The target is ADP-ribose pyrophosphatase: MAERSDRLRWRIHGERTVYDNRWVKLKLVDVEPPDGSRFEHHVVKLDHVVIALVVNEREEVLTLWRYRFAIDQWGYELIGGLVEEGEELAGTAAREVEEETGYRPVGEPEHLISFQPLPGMVDSPVDVFVIRDVEKVGEPTDAEEAARLEWIPIARMVELVGRGEVLGAGAIVPLMYYLASRGSGAAGSR

The starting binder is a nanobody, numbered sequentially along its chain: QLQLVETGGGLVKPGGSLRLSCVVSGFTIFKNRMAWVRQAPGKELEWVSSIYERKGYTNYEDSVKGRFTISTDNAKNTLYLQMSSLKPEDTAVYYCARLLWDLKLLKFVMVHWGQGTQVTVSS

Modelled complex:
């Protein structure tokens, strides 16, 4: 960690809640950048999200074809959901997969990447776990959220991302990072 | 700091009704999986009903379906169990519990519960 970055840190003089309910918190944070200016900046705090990148032995990814009202779009997403209080993150991944699909992970989910989708204004931590194999153990207990499940070859996901058919950072980041971190040996074939 | 306090138990005749309450402090019931469990004399704990209001999930043990209703009041951070058509086999100490997903067992387990409230169904 560079000493120069510590000197460029903004001062925080306090904060006040503008809106706070059981779903969302909006704050105004009294900030002072290094240039000495001072103003209040909006910050939205969202709960911690876990994403499950489920990949079977045929190198297919389990996806959801889902509608998002906030942007009025259909698209592919990965399985995921909110971390419940006191829950381990790997546990969240396994639980969300079982609840949304009826599949249970074989083995322990492996952490892939952590990221913040919109760090300029939104504190929204996301963690991604890879789940290599699953077995059907029942019916989804959250069938109303599952629009349509589909196994898609992960190699095809790059094209779907480029066509704008994959929604949001929560799907694009895990898919592209997973392919980049393991697919480097396929250089020149794409 | 975490506290769950059950109330509302009592003596009731078969066919009667009771409403159990559980006031919770130290965490919000809206963001947690909550349950009612019971223990009859000389028996093991038995899961009765669970709720996860954030996603609208409710579940009931088969023998209480249609007779019991689990619900919450988020403003009071309180969990309820409305019991009707009570039978002698419903006699037990009823506990309000917080559930957490256990990664090794791959199921929800109880992590916090209260002192319990006695429900007795007899003529």
């Amino acid at each position: 960690m560079a000493e120069r970055s510590d000197r460029l840190r903004w001062r925080i003089h306090g904060e006040r809640t503008v809106y706070d309910n059981r779903w969302v918190k909006l704050k105004l944070v009294d900030v002072e950048p290094p240039d000495g200016s001072r103003f209040e900046h909006h910050v939205v705090k969202l709960d911690h999200v876990v994403i499950a990148l489920v990949v079977n032995e045929r190198e297919e990814v389990l996806t959801l074809w889902r509608y998002r009202f906030a942007i009025d779009q259909w698209g592919y997403e990965l399985i995921g959901g909110l971390v419940e209080e006191g829950e381990e993150l790997a546990g969240t991944a396994a639980r969300e997969v079982e609840e949304e699909t009826g599949y249970r992970p074989v083995g322990e989910p492996e952490h892939l990447i952590s990221f913040q989708p919109l760090p300029g204004m939104v504190d929204s931590p996301v963690d991604v776990f890879v789940i290599r194999d699953v077995e059907k153990v029942g019916e989804p207990t959250d069938a109303e959220e599952a629009a349509r499940l589909e196994w898609i070859p992960i190699a095809r996901m790059v094209e779907l991302v480029g066509r704008g058919e994959v929604l949001g950072a929560g799907a694009i980041v895990p898919l592209m990072y997973y392919l980049a971190s393991r697919g480097s040996g396929a250089a020149g074939s794409r | 700091q975490l506290q769950l306090v059950e109330t509302g138990g009592g003596l009731v005749k078969p066919g009667g009704s009771l409403r159990l309450s559980c006031v919770v402090s130290g965490f919000t019931i809206f963001k947690n999986r909550m349950a009612w469990v019971r223990q009859a004399p000389g028996k093991e704990l038995e899961w009765v009903s669970s709720i996860y209001e954030r996603k609208g999930y409710t579940n009931y043990e088969d023998s209480v379906k249609g007779r019991f209703t689990i619900s919450t009041d988020n403003a009071k951070n309180t969990l309820y169990l409305q019991m009707s058509s009570l039978k002698p086999e419903d006699t037990a100490v009823y506990y309000c519990a917080r559930l957490l997903w256990d990664l090794k067992l791959l199921k929800f387990v109880m992590v916090h519960w209260g002192q319990g409230t006695q429900v007795t169904v007899s003529s």

All structures here are computed, so every effect on binding is a prediction rather than a measurement.

Problem: What happens if the binder changes phenylalanine 30 to threonine in CDR1 and leucine 106 to tyrosine in CDR3?

Solution: The pair is predicted to weaken binding. In the baseline, Phe30 rests against the target's Arg22 and Trp23, while Leu106 touches target Arg104 and makes a backbone hydrogen bond to it. The mutant cannot be placed reliably, and neither substitution can be blamed alone.

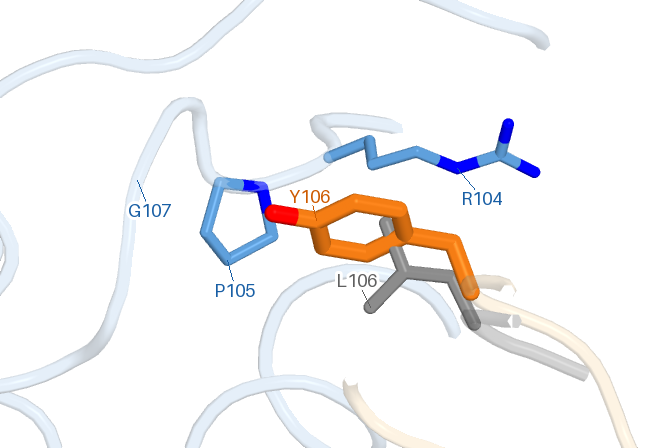
Leucine 106 to tyrosine, with the old side chain gray, the new one orange, and target Arg104, Pro105 and Gly107 blue. Throughout, dashed lines are the polar contacts of just the one model drawn; the text counts only contacts that most of the models share.

Problem: How about arginine 33 to serine in CDR1, with phenylalanine 108 to asparagine in CDR3?

Solution: By the model, this mutant is less likely to bind. Arg33 forms salt bridges with target Glu84 and Glu99, and Phe108 leans on target Arg95. Removing either the charge or the ring could matter, but the new arrangement is uncertain.

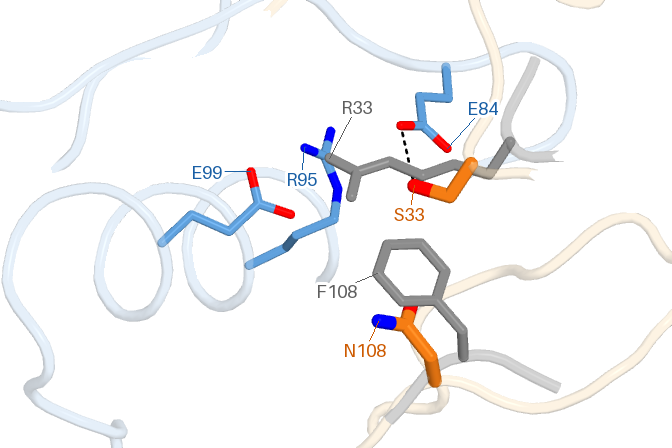
Arginine 33 to serine and phenylalanine 108 to asparagine, with target Glu84, Arg95 and Glu99.

Problem: What follows from changing tyrosine 52 to tryptophan in CDR2?

Solution: Predicted binding weakens. Tyr52 lies against Glu84 in a target loop. The larger ring may not fit there, though no dependable structure emerges to confirm this.

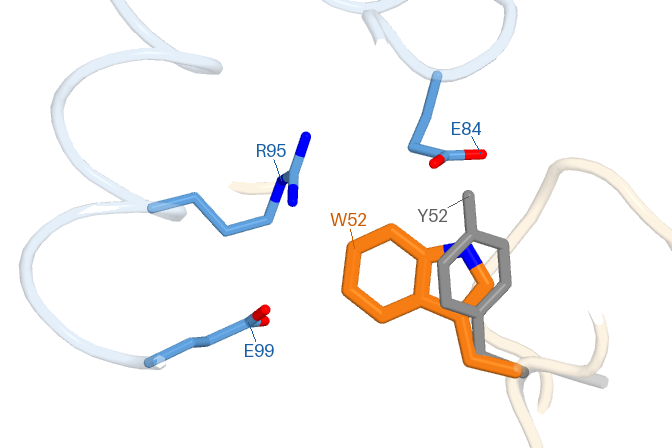
Tyrosine 52 to tryptophan, with target Glu84, Arg95 and Glu99.

Problem: What does phenylalanine 30 to tyrosine do?

Solution: It makes binding less likely, by the model, and the starting design remains the baseline. The added hydroxyl may be unwelcome beside target Arg22 and Trp23, but the mutant's placement is too uncertain to tell.

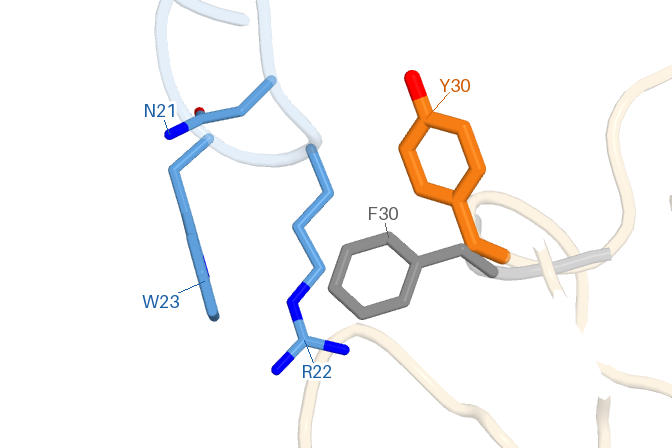
Phenylalanine 30 to tyrosine, with target Asn21, Arg22 and Trp23.

Problem: How does tryptophan 101 to tyrosine fare in CDR3?

Solution: This substitution is predicted to strengthen binding, and it enters the baseline. Tyr101 keeps tryptophan's contacts with Gly91 and Arg95 on a target helix and adds the nearby loop residue Glu87. The smaller ring perhaps settles better where loop meets helix.

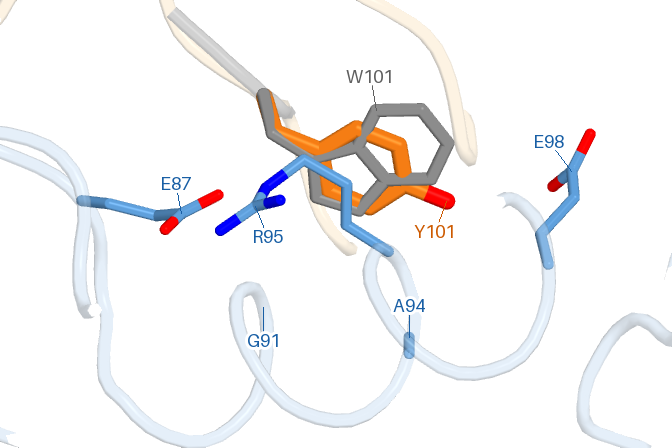
Tryptophan 101 to tyrosine, with target Glu87, Gly91, Ala94 and Arg95.

Problem: What if we change tyrosine 52 to asparagine?

Solution: The mutant is more likely to bind, by the model, and becomes the baseline. Where tyrosine only pressed against target Glu84, asparagine hydrogen-bonds to it. The binder's Lys31 and Arg54 gain hydrogen bonds to the target backbone at Glu85 and Val83, respectively, and its Lys55 gains a salt bridge to target Glu99. A short polar side chain may let its neighbors draw closer.

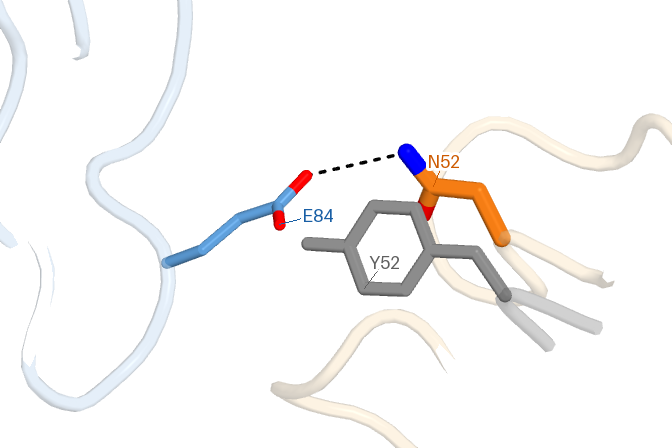
Tyrosine 52 to asparagine, with target Glu84.

Problem: Where does phenylalanine 108 to tyrosine leave us?

Solution: Predicted binding is about the same, so the baseline keeps Phe108. The ring still meets target Arg95, and tyrosine adds hydrogen bonds to that residue, Glu84 and Glu99. Among other shifts, however, binder Arg33 loses its salt bridge to Glu84, so gains and losses may cancel.

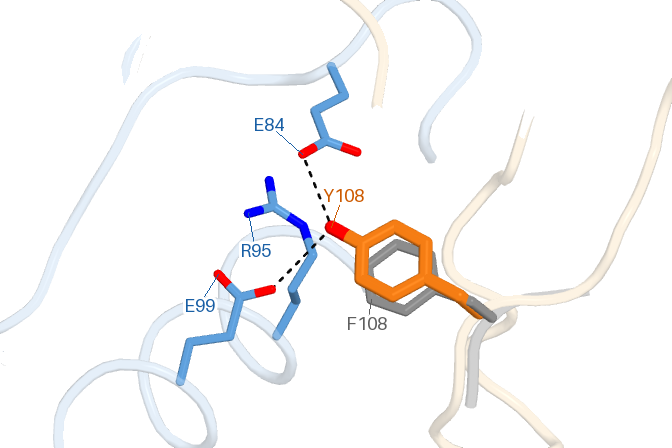
Phenylalanine 108 to tyrosine, with target Glu84, Arg95 and Glu99.

Problem: What should we expect from phenylalanine 30 to isoleucine?

Solution: The model predicts weaker binding. Isoleucine still touches target Arg22 but no longer reaches Trp23. A branched aliphatic group seems a poor replacement for the flat ring here.

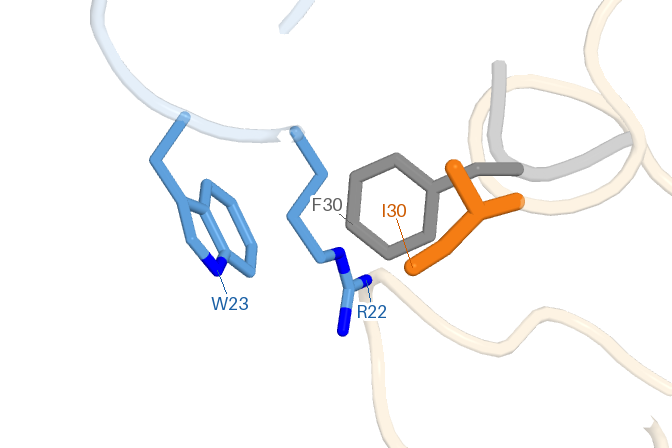
Phenylalanine 30 to isoleucine, with target Arg22 and Trp23.

Problem: And leucine 103 to arginine, in CDR3?

Solution: This mutant is less likely to bind, by the model. Leucine sits against target Ala90, Gly91 and Glu108. Arginine keeps the Ala90 and Gly91 contacts and forms salt bridges with Glu88 and Glu108, while binder Arg54 loses touch with target Trp23. The new charge pairs may not repay the cost of stripping water from a flexible side chain and fixing it in place.

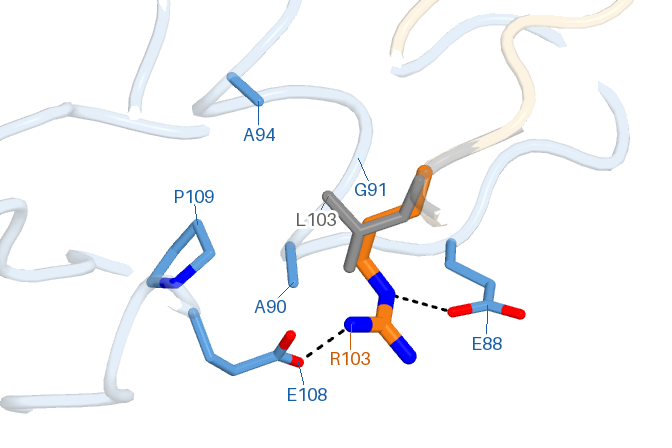
Leucine 103 to arginine, with target Glu88, Ala90, Gly91 and Glu108.

Problem: What comes of arginine 54 to tryptophan in CDR2, together with leucine 100 to isoleucine in CDR3?

Solution: Together they are predicted to strengthen binding, and both join the baseline. Trp54 trades arginine's salt bridge with target Asp47 for a hydrogen bond, covers target Asp47, Leu82 and Val83, and hydrogen-bonds to the backbone of Arg22. Ile100 keeps target Gly86 but lets go of Glu87. Elsewhere, binder Phe30 leaves Trp23, suggesting that this contact is dispensable. The broad indole plausibly suits the hydrophobic patch, but neither substitution is tested alone.

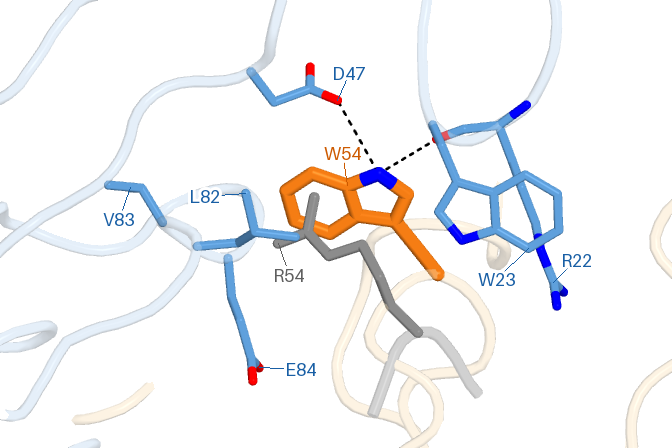
Arginine 54 to tryptophan, with target Arg22, Asp47, Leu82 and Val83.

Problem: How does the binder take to asparagine 59 to tyrosine in CDR2?

Solution: Binding is predicted to weaken. Tyrosine retains asparagine's contact with target Thr141 and adds a hydrogen bond to Asp142, and binder Lys55 gains salt bridges. Yet binder Trp54 loses its hydrogen bonds to target Arg22 and Asp47, which may outweigh those gains.

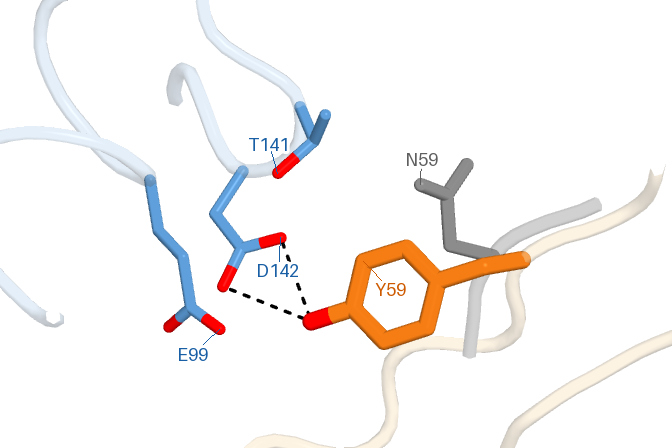
Asparagine 59 to tyrosine, with target Glu99, Thr141 and Asp142.

Problem: What is the effect of lysine 31 to serine in CDR1?

Solution: By the model, the mutant is far less likely to bind. Lys31 makes a salt bridge with target Asp47 and a backbone-to-backbone hydrogen bond with Glu85. Serine merely grazes Glu85, and binder Glu53 also loses its salt bridge to target Arg22. Lysine's reach and charge probably anchor this region.

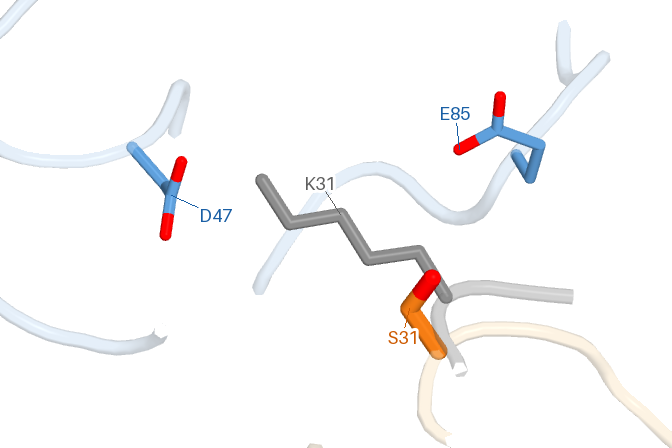
Lysine 31 to serine, with target Asp47 and Glu85.

Problem: What does asparagine 52 to tyrosine do in the present baseline?

Solution: It is predicted to weaken binding greatly. The amide that bonds to target Glu84 is gone, and the model finds no trustworthy placement. Tyrosine is accommodated in the starting design, so the surroundings, now including binder Trp54, may leave less room for it.

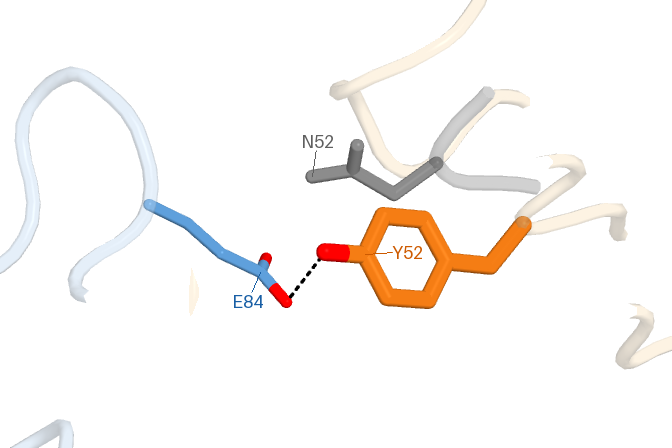
Asparagine 52 to tyrosine, with target Glu84.

Problem: What about tyrosine 101 to tryptophan?

Solution: Binding becomes less likely, by the model. Tryptophan holds on to target Gly91, Ala94 and Arg95 but misses Glu87. This agrees with the opposite substitution and supports the inference that tyrosine fits this corner better.

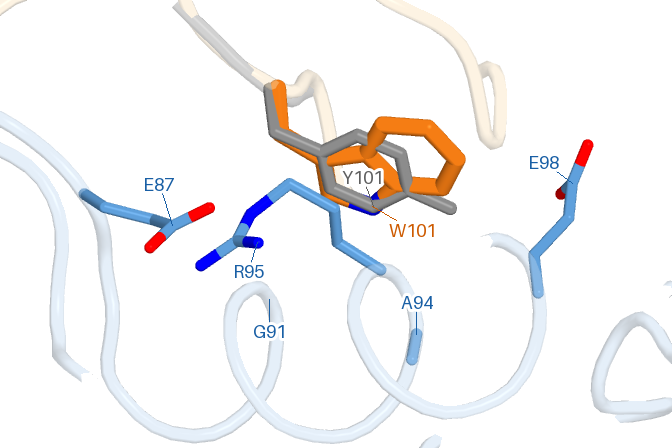
Tyrosine 101 to tryptophan, with target Glu87, Gly91, Ala94 and Arg95.

Problem: How does lysine 55 to tyrosine play out in CDR2?

Solution: The prediction is much weaker binding. Despite the like charge of nearby target Arg95, Lys55 forms salt bridges with target Glu84, Glu96 and Glu99. A neutral ring cannot make these, which likely explains the result, although the mutant's bound structure is unresolved.

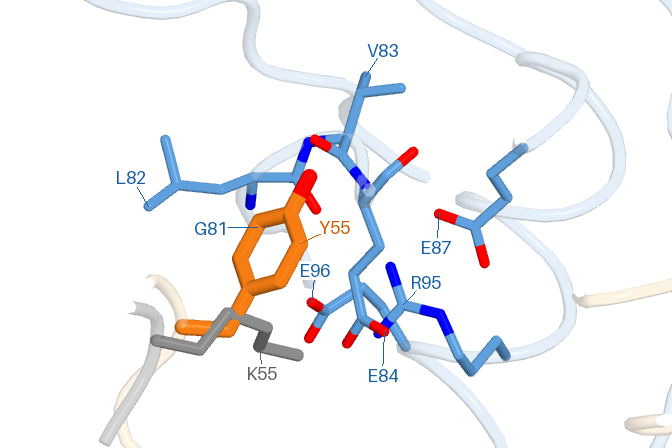
Lysine 55 to tyrosine, laid onto the baseline's pose, with target Glu84, Arg95 and Glu96.

The best design carries Asn52, Trp54, Ile100 and Tyr101. By the model, it is far more likely to bind than the start, and its interface is predicted with confidence.

Its sequence is: QLQLVETGGGLVKPGGSLRLSCVVSGFTIFKNRMAWVRQAPGKELEWVSSINEWKGYTNYEDSVKGRFTISTDNAKNTLYLQMSSLKPEDTAVYYCARLIYDLKLLKFVMVHWGQGTQVTVSS

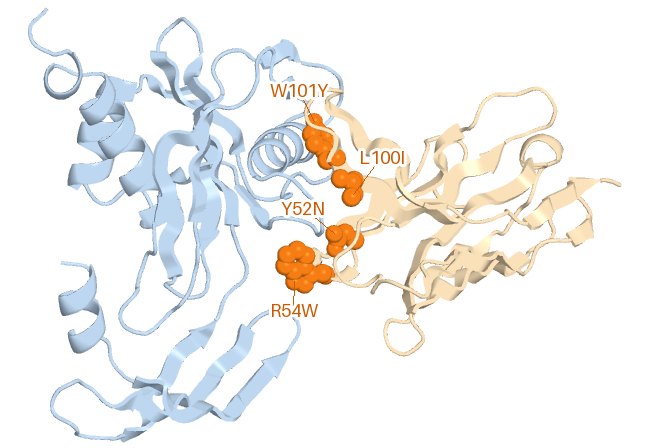
The whole final complex, with the target pale blue, the binder pale orange, and side chains that differ from the start as orange spheres.

What, then, does this target want? The predictions favor long, positively charged binder side chains facing its acidic residues: Lys31 at target Asp47, and Lys55 among target Glu84, Glu96 and Glu99. Binder Arg33 probably helps too, though it is never changed alone. Beside them, position 52 does best with a small hydrogen-bonding side chain, asparagine.

Around this polar center, the predictions favor Phe30 against target Arg22, and Tyr101 and Leu103 along the target helix. Trp54 over target Leu82 and Val83 is favored in combination with Ile100, while position 108 accepts phenylalanine or tyrosine.

On the binder, they argue against removing the lysines at 31 and 55, replacing Phe30, and placing a large ring at 52, tyrosine at 59, tryptophan at 101 or arginine at 103. Extra hydrogen bonds and salt bridges need not improve predicted binding, particularly when existing contacts give way.